# A minibinder against a Lachnospiraceae WYL domain-containing protein

The target was a WYL domain-containing protein from Lachnospiraceae, possibly a single domain of it. Its site ran from a leucine-rich helical face, across a loop, to a cluster of charged side chains.

Target sequence: MGNTINLGRMISCEKYNGTLSLEKDNLLRPRKVIFELVDKRNALERVLLHFAHFEKHVKKLDDLHYLITIFYDKEDETEMLIRILSFGPMIKVTAPKHFVGLIKKRLIEQKSCGL

Starting binder, 82 residues: GEEEFYRIIEEYVDERIREDGGESPRLARYYLNVKKAIIQIFEIRLKKGEEVSPEEVRELLEEYAPYVERNYKRILRELEAS

Structure prediction before any mutation:
Amino acid sequence: MGNTINLGRMISCEKYNGTLSLEKDNLLRPRKVIFELVDKRNALERVLLHFAHFEKHVKKLDDLHYLITIFYDKEDETEMLIRILSFGPMIKVTAPKHFVGLIKKRLIEQKSCGL
Amino acid sequence: GEEEFYRIIEEYVDERIREDGGESPRLARYYLNVKKAIIQIFEIRLKKGEEVSPEEVRELLEEYAPYVERNYKRILRELEAS
């Protein structure tokens, strides 16, 4: 009979519980995106599920509006961009400037294609 | 809320971690974040005054399981390609 708690599970749990303190280490920090969310049609719940595998901070601004921060690895940036765009007008990315630029570039390219 | 819905969520996530996540710290991290997100969703529902039953927890997990599995398979392919 094996151990009910394996070493890999314990290590991963402790790392994630401690990861919130890493935001101050510039070179070791994951990337992040910050956006405002309008919670219509259960958008808050849908964001939590569609980005479930990412570390997230949720701040309530008012009855319908939230400020959400999602931390992601560099390798996931294209997926982040595509998923955020799929929420349409319910999400407004506010930071960082790099990510806002990626959003604007994709929207310009879509408009140029037409169609 | 009800301690039973926490148990259902933990059993689901722990099973996935046991089967898949022990081979990759990145996959383990993803499943731990999924556990946190699902718990947060049900806390939001409870705060709104909605009732949450064990059946609703299972239905939500099954409805969104394809998203979790698709990301898992993508991560596995990326790990195998590297």

None of these binders was made or assayed, so every structure and outcome is a computed prediction.

Binder helix 2 initially lay along the target's Leu44, Leu48 and Leu49 and crossed its Ala52–Phe54 loop. Helix 3 ran alongside, reaching target Asp76, Glu79 and Arg83. Each mutant was built on the working design, meaning the best one so far, and compared with it.

## Helix 2 and the target's loop

The first mutant was P25I+R29K+N33T+R45G. Binder Asn33 had hydrogen-bonded to the backbone of target His53 and rested against His53 and Phe54, while Arg45 formed a salt bridge with target Glu45. Pro25 only grazed target Tyr16, and Arg29 had no regular partner. With these mutations in place, predicted engagement was worse than for the starting design. No reliable pose emerged, but disruption of the polar contacts at positions 33 and 45 was a plausible cause.

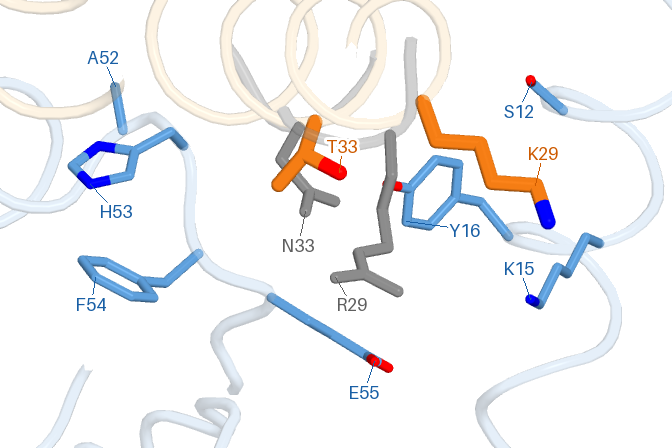
N33T and R29K laid onto the earlier pose, with old side chains gray, new ones orange, and target residues, including Tyr16, His53 and Phe54, blue. The close-ups each come from a single predicted structure, whose polar contacts are dashed; the text counts only contacts that most of the models share.

Y30F+N33D+I44L+R45Q changed the same two polar residues, along with Tyr30, which leaned on target His53, and Ile44, which met target Leu44. Predicted binding strength was lower than for the working design, and the binder could not be placed with confidence. Aspartate lacks asparagine's side-chain hydrogen-bond donor and glutamine lacks arginine's charge, so either could have contributed.

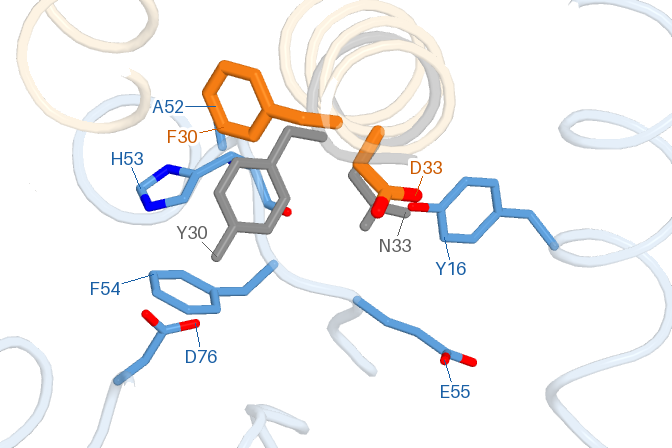
N33D and Y30F laid onto the earlier pose, near target His53, Phe54 and Asp76.

In Y30S+A37V+Q40M, the original side chains had touched target His53, Ala52 and Leu48, respectively. The computed effect on binding was neutral. In a shifted pose, Ser30 barely reached target His53, Val37 contacted target Leu48, Ala52 and Lys56, and Met40 stayed on Leu48. Gains and losses may have cancelled, and the mutant was not kept.

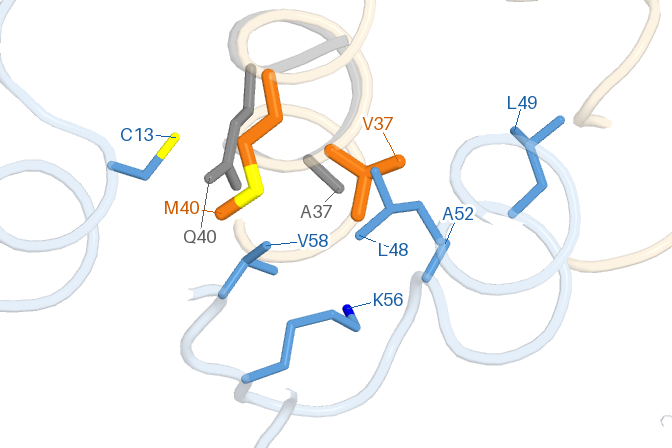
A37V and Q40M near target Leu48, Ala52 and Lys56, with the old binder laid onto the new pose.

## The leucine face and its surroundings

Q40E+L60V+N71E altered binder residues that touched target Leu48 and Leu49 and, for Asn71, hydrogen-bonded to target Arg83. Per the model, recognition probably stayed intact, and the working design stood. The pose moved, with Glu40 still on Leu48, Val60 only brushing Leu49, and Glu71 lacking a steady partner. This suggested that the Asn71 hydrogen bond was dispensable.

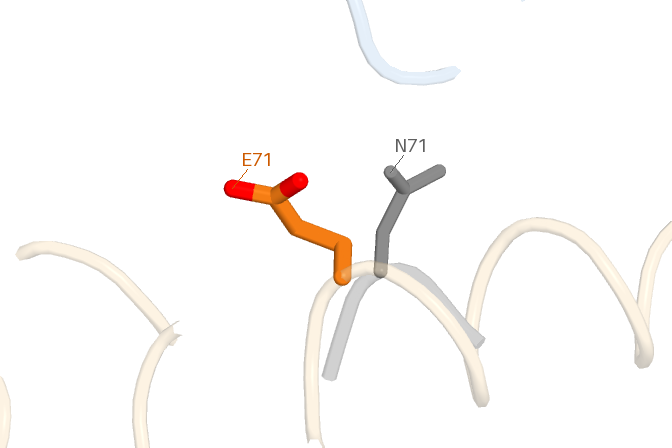
N71E, with the old binder laid onto the new pose and no target residue close enough to draw.

R18M+N33F+Q40T+Y67I replaced Asn33 at the target's loop, Gln40 on target Leu48, Tyr67 on target His50, and Arg18, which had no stable contact. The target was predicted to be engaged less well, with no dependable pose. Suspicion again fell on position 33, since a phenyl ring cannot reproduce an amide's hydrogen bond, although that mutation was not isolated.

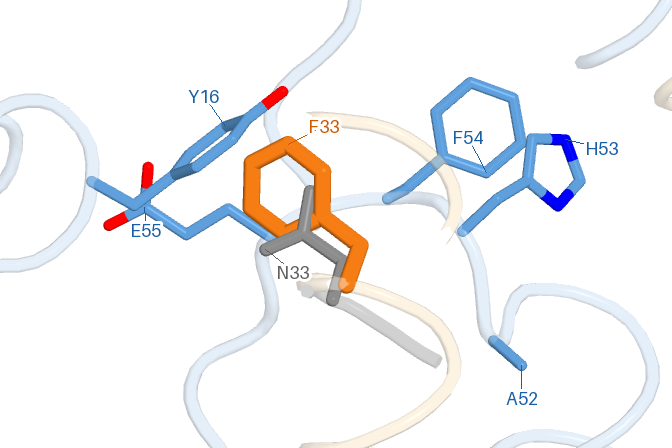
N33F laid onto the earlier pose, beside target His53, Phe54 and Glu55.

Next came A28L+I41H+I44V+L60V. Binder Ile41 had nestled among target Glu45, Leu48 and Leu49, flanked by Ile44 on target Leu44 and Leu60 on target Leu49, while Ala28 skimmed target Tyr16. Modelled binding appeared weaker than the working design's, and the geometry was unresolved. A polar imidazole probably suited the leucines poorly, and shortening two neighbors may have compounded that.

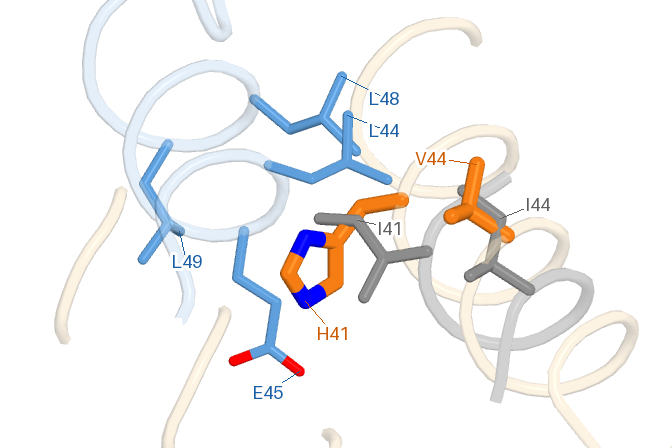
I41H and I44V with target Leu44, Glu45, Leu48 and Leu49.

P25E+V34I+I41D changed Ile41 again, together with the peripheral Pro25 and with Val34, which lay against target Ala52 and His53 and shared a backbone hydrogen bond with Ala52. The prediction was unfavorable and gave no trustworthy pose. Burying a carboxylate between leucines, next to target Glu45, was the likeliest cost, though Ile34 might also have crowded the loop.

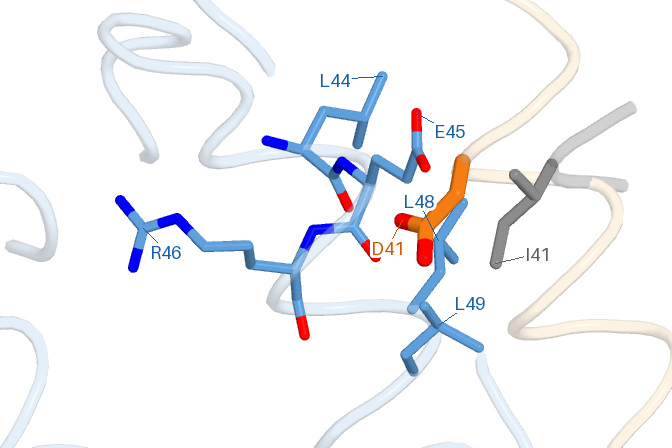
I41D laid onto the earlier pose, among target Glu45, Leu48 and Leu49.

## Around the target's His53

Y30F alone removed the hydroxyl from a binder ring resting on target His53. The model suggested that recognition was unchanged. Phe30 kept that contact, and a shift brought binder Glu63 against target Leu49. The hydroxyl apparently mattered little, so the starting sequence remained the working design.

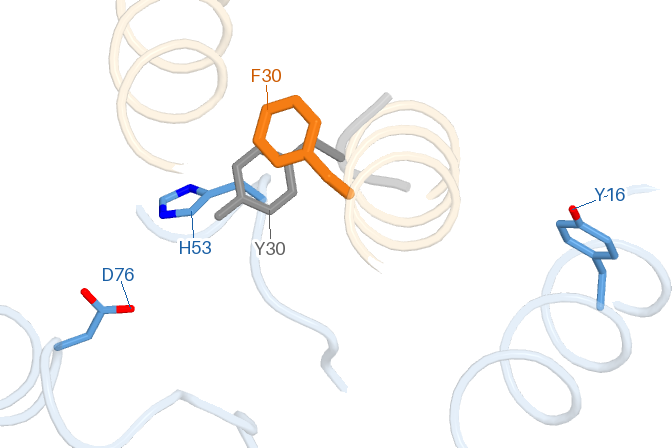
Y30F beside target Tyr16, His53 and Asp76.

A28I+N71W replaced the alanine that grazed target Tyr16 and the asparagine bonded to target Arg83. With this pair in place, predicted engagement improved, and the mutant became the working design. Ile28 made no lasting contact, but Trp71 spread over target His53, Phe54, Asp76, Glu79 and Arg83. As the pose adjusted, binder Tyr67 met target Arg83 and binder Val68 met target His53. The contacts pointed to the indole, whose broad face suits both aromatic rings and arginine, but Ile28's share could not be separated.

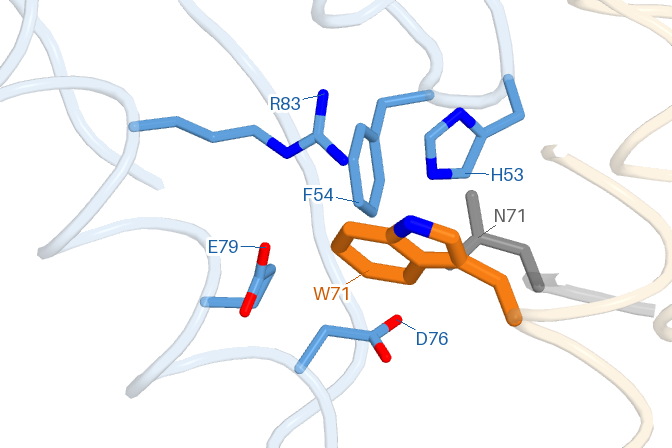
N71W among target His53, Phe54, Asp76, Glu79 and Arg83, with the old binder laid onto the new pose.

## Around the target's Leu49 and Ala52

In I38E+Y64L+L79I+E80M, binder Tyr64 had packed against target Leu49, which Ile38 just reached. Leu79 grazed target Glu75, and Glu80 had no steady partner. Per the model, recognition was probably severely impaired, and no pose was convincing. Glu38 may have put charge into a hydrophobic seam while Leu64 removed a useful ring, but the blame could not be apportioned.

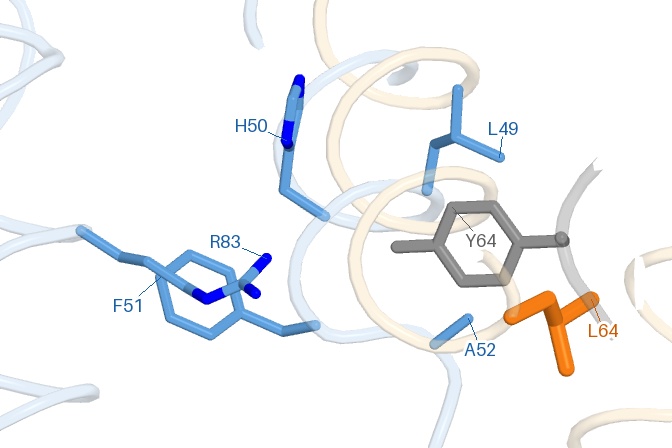
Y64L laid onto the earlier pose, near target Leu49, His50 and Ala52.

I41V trimmed one carbon from the side chain lying among target Glu45, Leu48 and Leu49. Predicted binding strength rose, and the mutation was kept. Val41 retained those partners, while the binder shifted and its Lys48 hydrogen-bonded to target Asn42. Binder Tyr67 and Trp71 lost their packing against target Arg83, and Tyr30 lost a hydrogen bond to target Asp76. A smaller but still hydrophobic residue perhaps let helix 2 seat more comfortably.

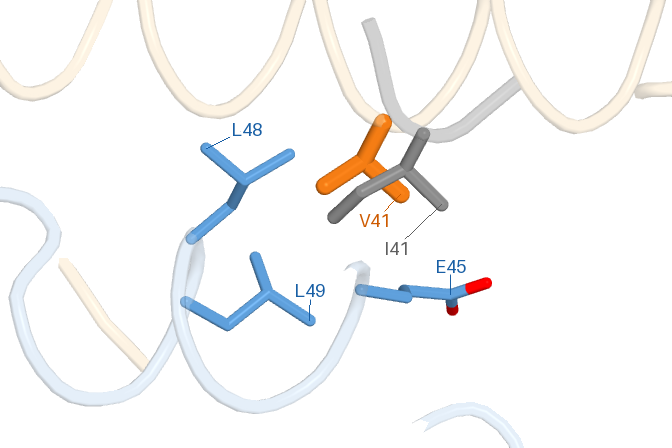
I41V against target Glu45, Leu48 and Leu49.

Y64H exchanged the ring on target Leu49 for a smaller one. Its computed effect was favorable, and it was carried forward. His64 stayed on Leu49, and in the altered pose binder Arg26 reached target Asp73, Asn33 reached target Glu55, and Trp71 hydrogen-bonded to target His53. Binder Arg74 gave up its salt bridge to target Asp76. The compact ring may have preserved local packing while allowing a better fit elsewhere.

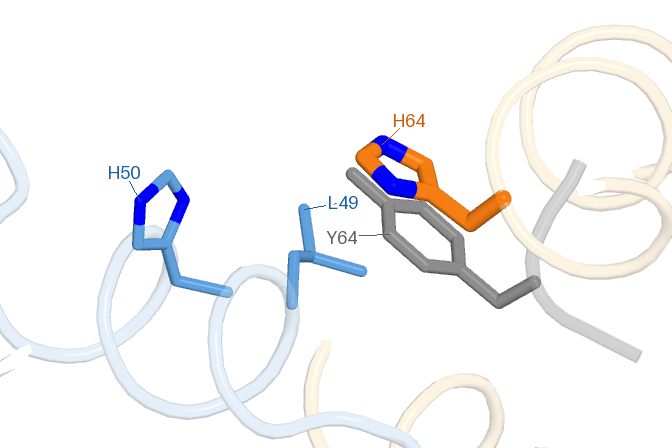
Y64H beside target Leu49 and His50.

E2S+A37S+L60V involved Glu2, which had no regular target contact, Ala37 on target Ala52, and Leu60 on target Leu49. With these in place, the modelled target was better engaged, and all three were retained. Ser37 still sat on Ala52 but added hydrogen bonds to its backbone and to target Lys56. Ser2 found no partner, and Val60 scarcely touched Leu49. Binder Arg26 gained packing against target Glu23, while Trp71 lost its hydrogen bond to target His53. A small hydroxyl satisfying nearby polar groups was the most plausible explanation, though A37S was never tried alone.

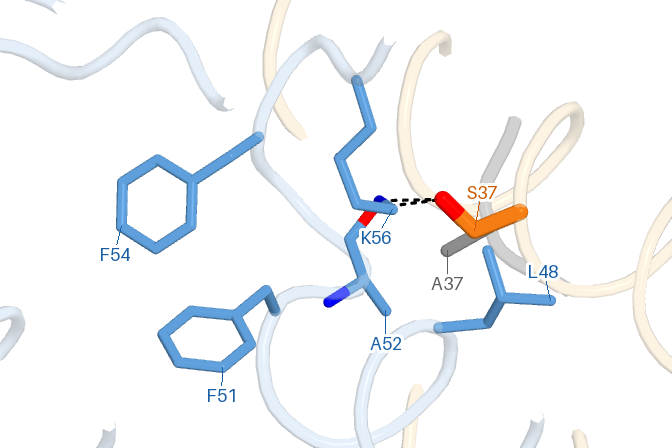
A37S with target Leu48, Ala52 and Lys56.

## Helix 3 and the acidic rim

In Y30S+P66D+V68A+I75K, binder Tyr30 and Val68 had both touched target His53, with Tyr30 by then also hydrogen-bonded to target Asp73 and Asp76. Ile75 lay against target Glu75, and Pro66 had no stable contact. Binding was predicted to be stronger, making this the working design.

Lys75 formed salt bridges with target Asp73 and Asp76 and lay against target Leu22. Ala68 still touched His53, whereas Ser30 hardly did. The pose shifted, bringing binder Arg45, His64 and Leu76 against target Glu45, Ala52 and Leu22, respectively. Salt bridges from binder Arg26 to target Glu23 and Glu75, and from Arg29 to target Asp73, disappeared. Lysine plausibly took over the aspartates that tyrosine had vacated, so the mutations may have worked together.

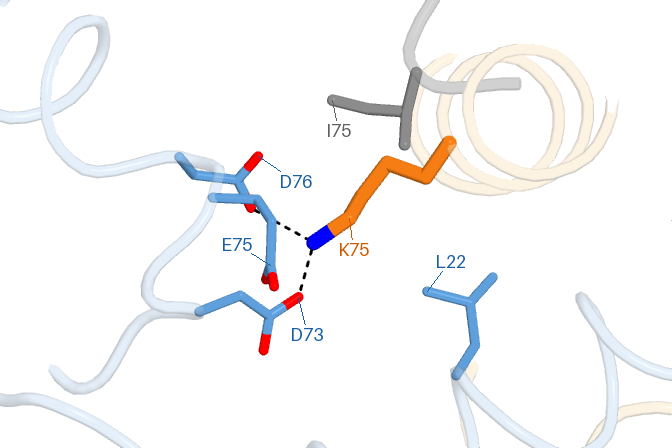
I75K with target Leu22, Asp73, Glu75 and Asp76.

E80Q removed the charge from a binder residue with no persistent target contact. The predicted effect was neutral, and the mutation was not adopted. Gln80 likewise had no partner, consistent with a position outside the interface.

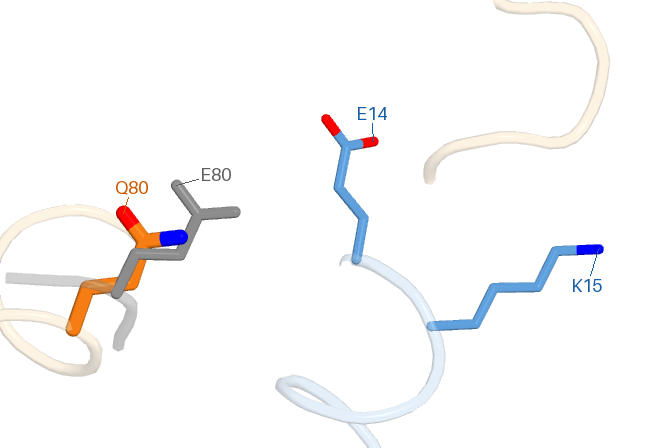
E80Q with target Glu14 and Lys15.

A68F put a large ring where a methyl group had touched target His53. According to the model, it probably impaired recognition, so alanine stayed. Phe68 lay on target Ala52 instead, and the binder moved. Its Arg74 gained a salt bridge to target Glu79, but Lys48, His64 and Trp71 lost contacts with target Asn42, Ala52 and Phe54, respectively. The ring seemed to act as a wedge in a space that had accepted valine or alanine.

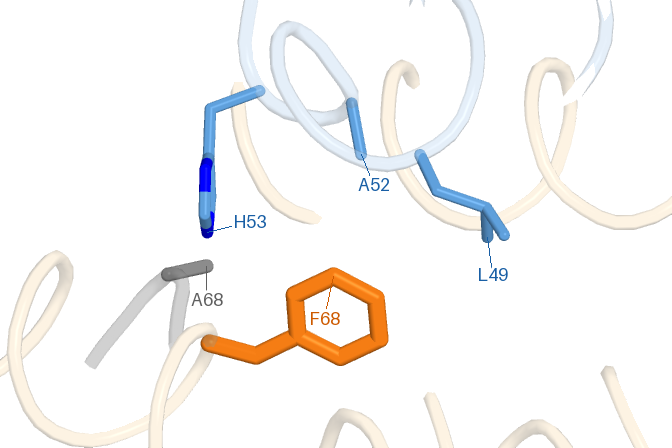
A68F near target Leu49, Ala52 and His53, with the old binder laid onto the new pose.

## The start of helix 2

R26E reversed the charge of a binder residue that touched target Leu22, hydrogen-bonded to target Glu23 and Asn26, and formed a salt bridge with target Asp73. With it in place, predicted engagement matched the working design's, and arginine was kept. Glu26 had no steady partner, and binder Leu76 and Leu79 slid off target Leu22. The contacts did not explain why these losses cost so little.

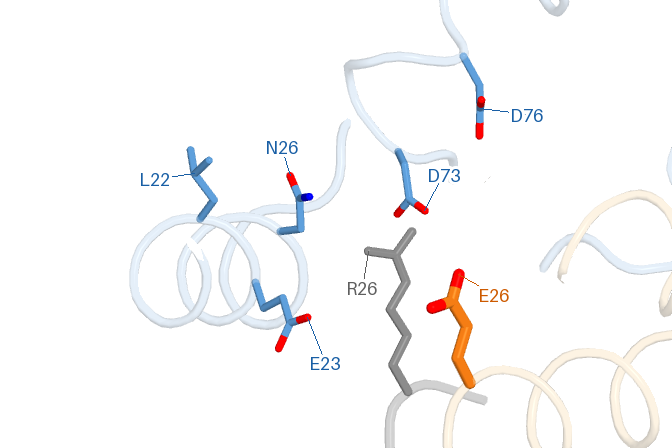
R26E near target Leu22, Glu23, Asn26 and Asp73.

R29L replaced a binder arginine that only brushed target Asn26. Computed binding strength seemed level with the working design, which was left unchanged. Leu29 made no regular contact, and the shifted binder gained a salt bridge from Lys48 to target Glu45 while its Leu76 and Leu79 left target Leu22. This edge of the interface appeared to contribute little.

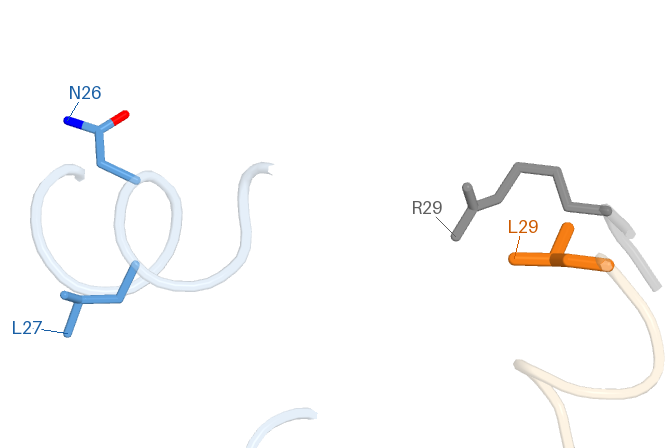
R29L near target Asn26 and Leu27.

## The whole interface

The best design carried E2S+A28I+Y30S+A37S+I41V+L60V+Y64H+P66D+V68A+N71W+I75K. It was predicted to bind far better than the start, with a confidently modelled interface.

Final sequence: GSEEFYRIIEEYVDERIREDGGESPRLIRSYLNVKKSIIQVFEIRLKKGEEVSPEEVREVLEEHADYAERWYKRKLRELEAS

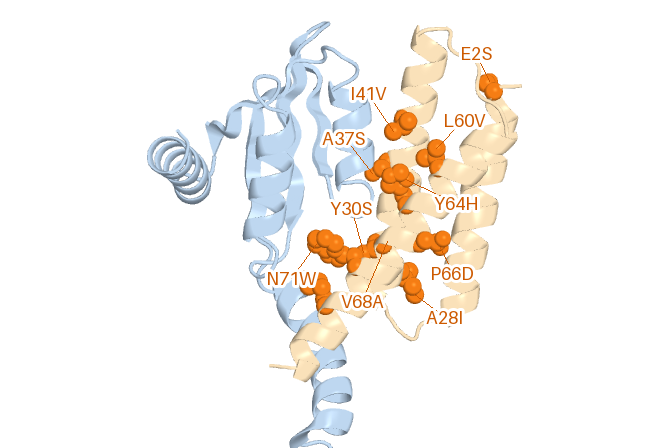
The final complex, with the target pale blue, the binder pale orange, and side chains differing from the start as orange spheres.

On binder helix 2, the predictions favored compact residues that hydrogen-bonded to the target's loop backbone: Asn33 to His53, and Val34 and Ser37 to Ala52. Over the target's leucines they favored aliphatic side chains, with valine preferred to isoleucine at position 41 and Ile44 alongside. Beyond these, binder Arg45 and Lys48 supplied basic partners for target Glu45 and Asn42.

On helix 3, they favored histidine at 64 against target Leu49, a small residue at 68, a broad aromatic at 71 between target His53 and Arg83, and a positive charge at 75 facing target Asp73 and Asp76. Of the retained mutations, only I41V and Y64H were assessed singly.

The predictions argued against bulk at binder position 68 and, less directly, against polar residues at 41, charge at 38, or losing Asn33, Arg45 or the ring at 64. Positions 26, 29, 30 and 80 tolerated the single mutations tried, even where the modelled contacts looked extensive.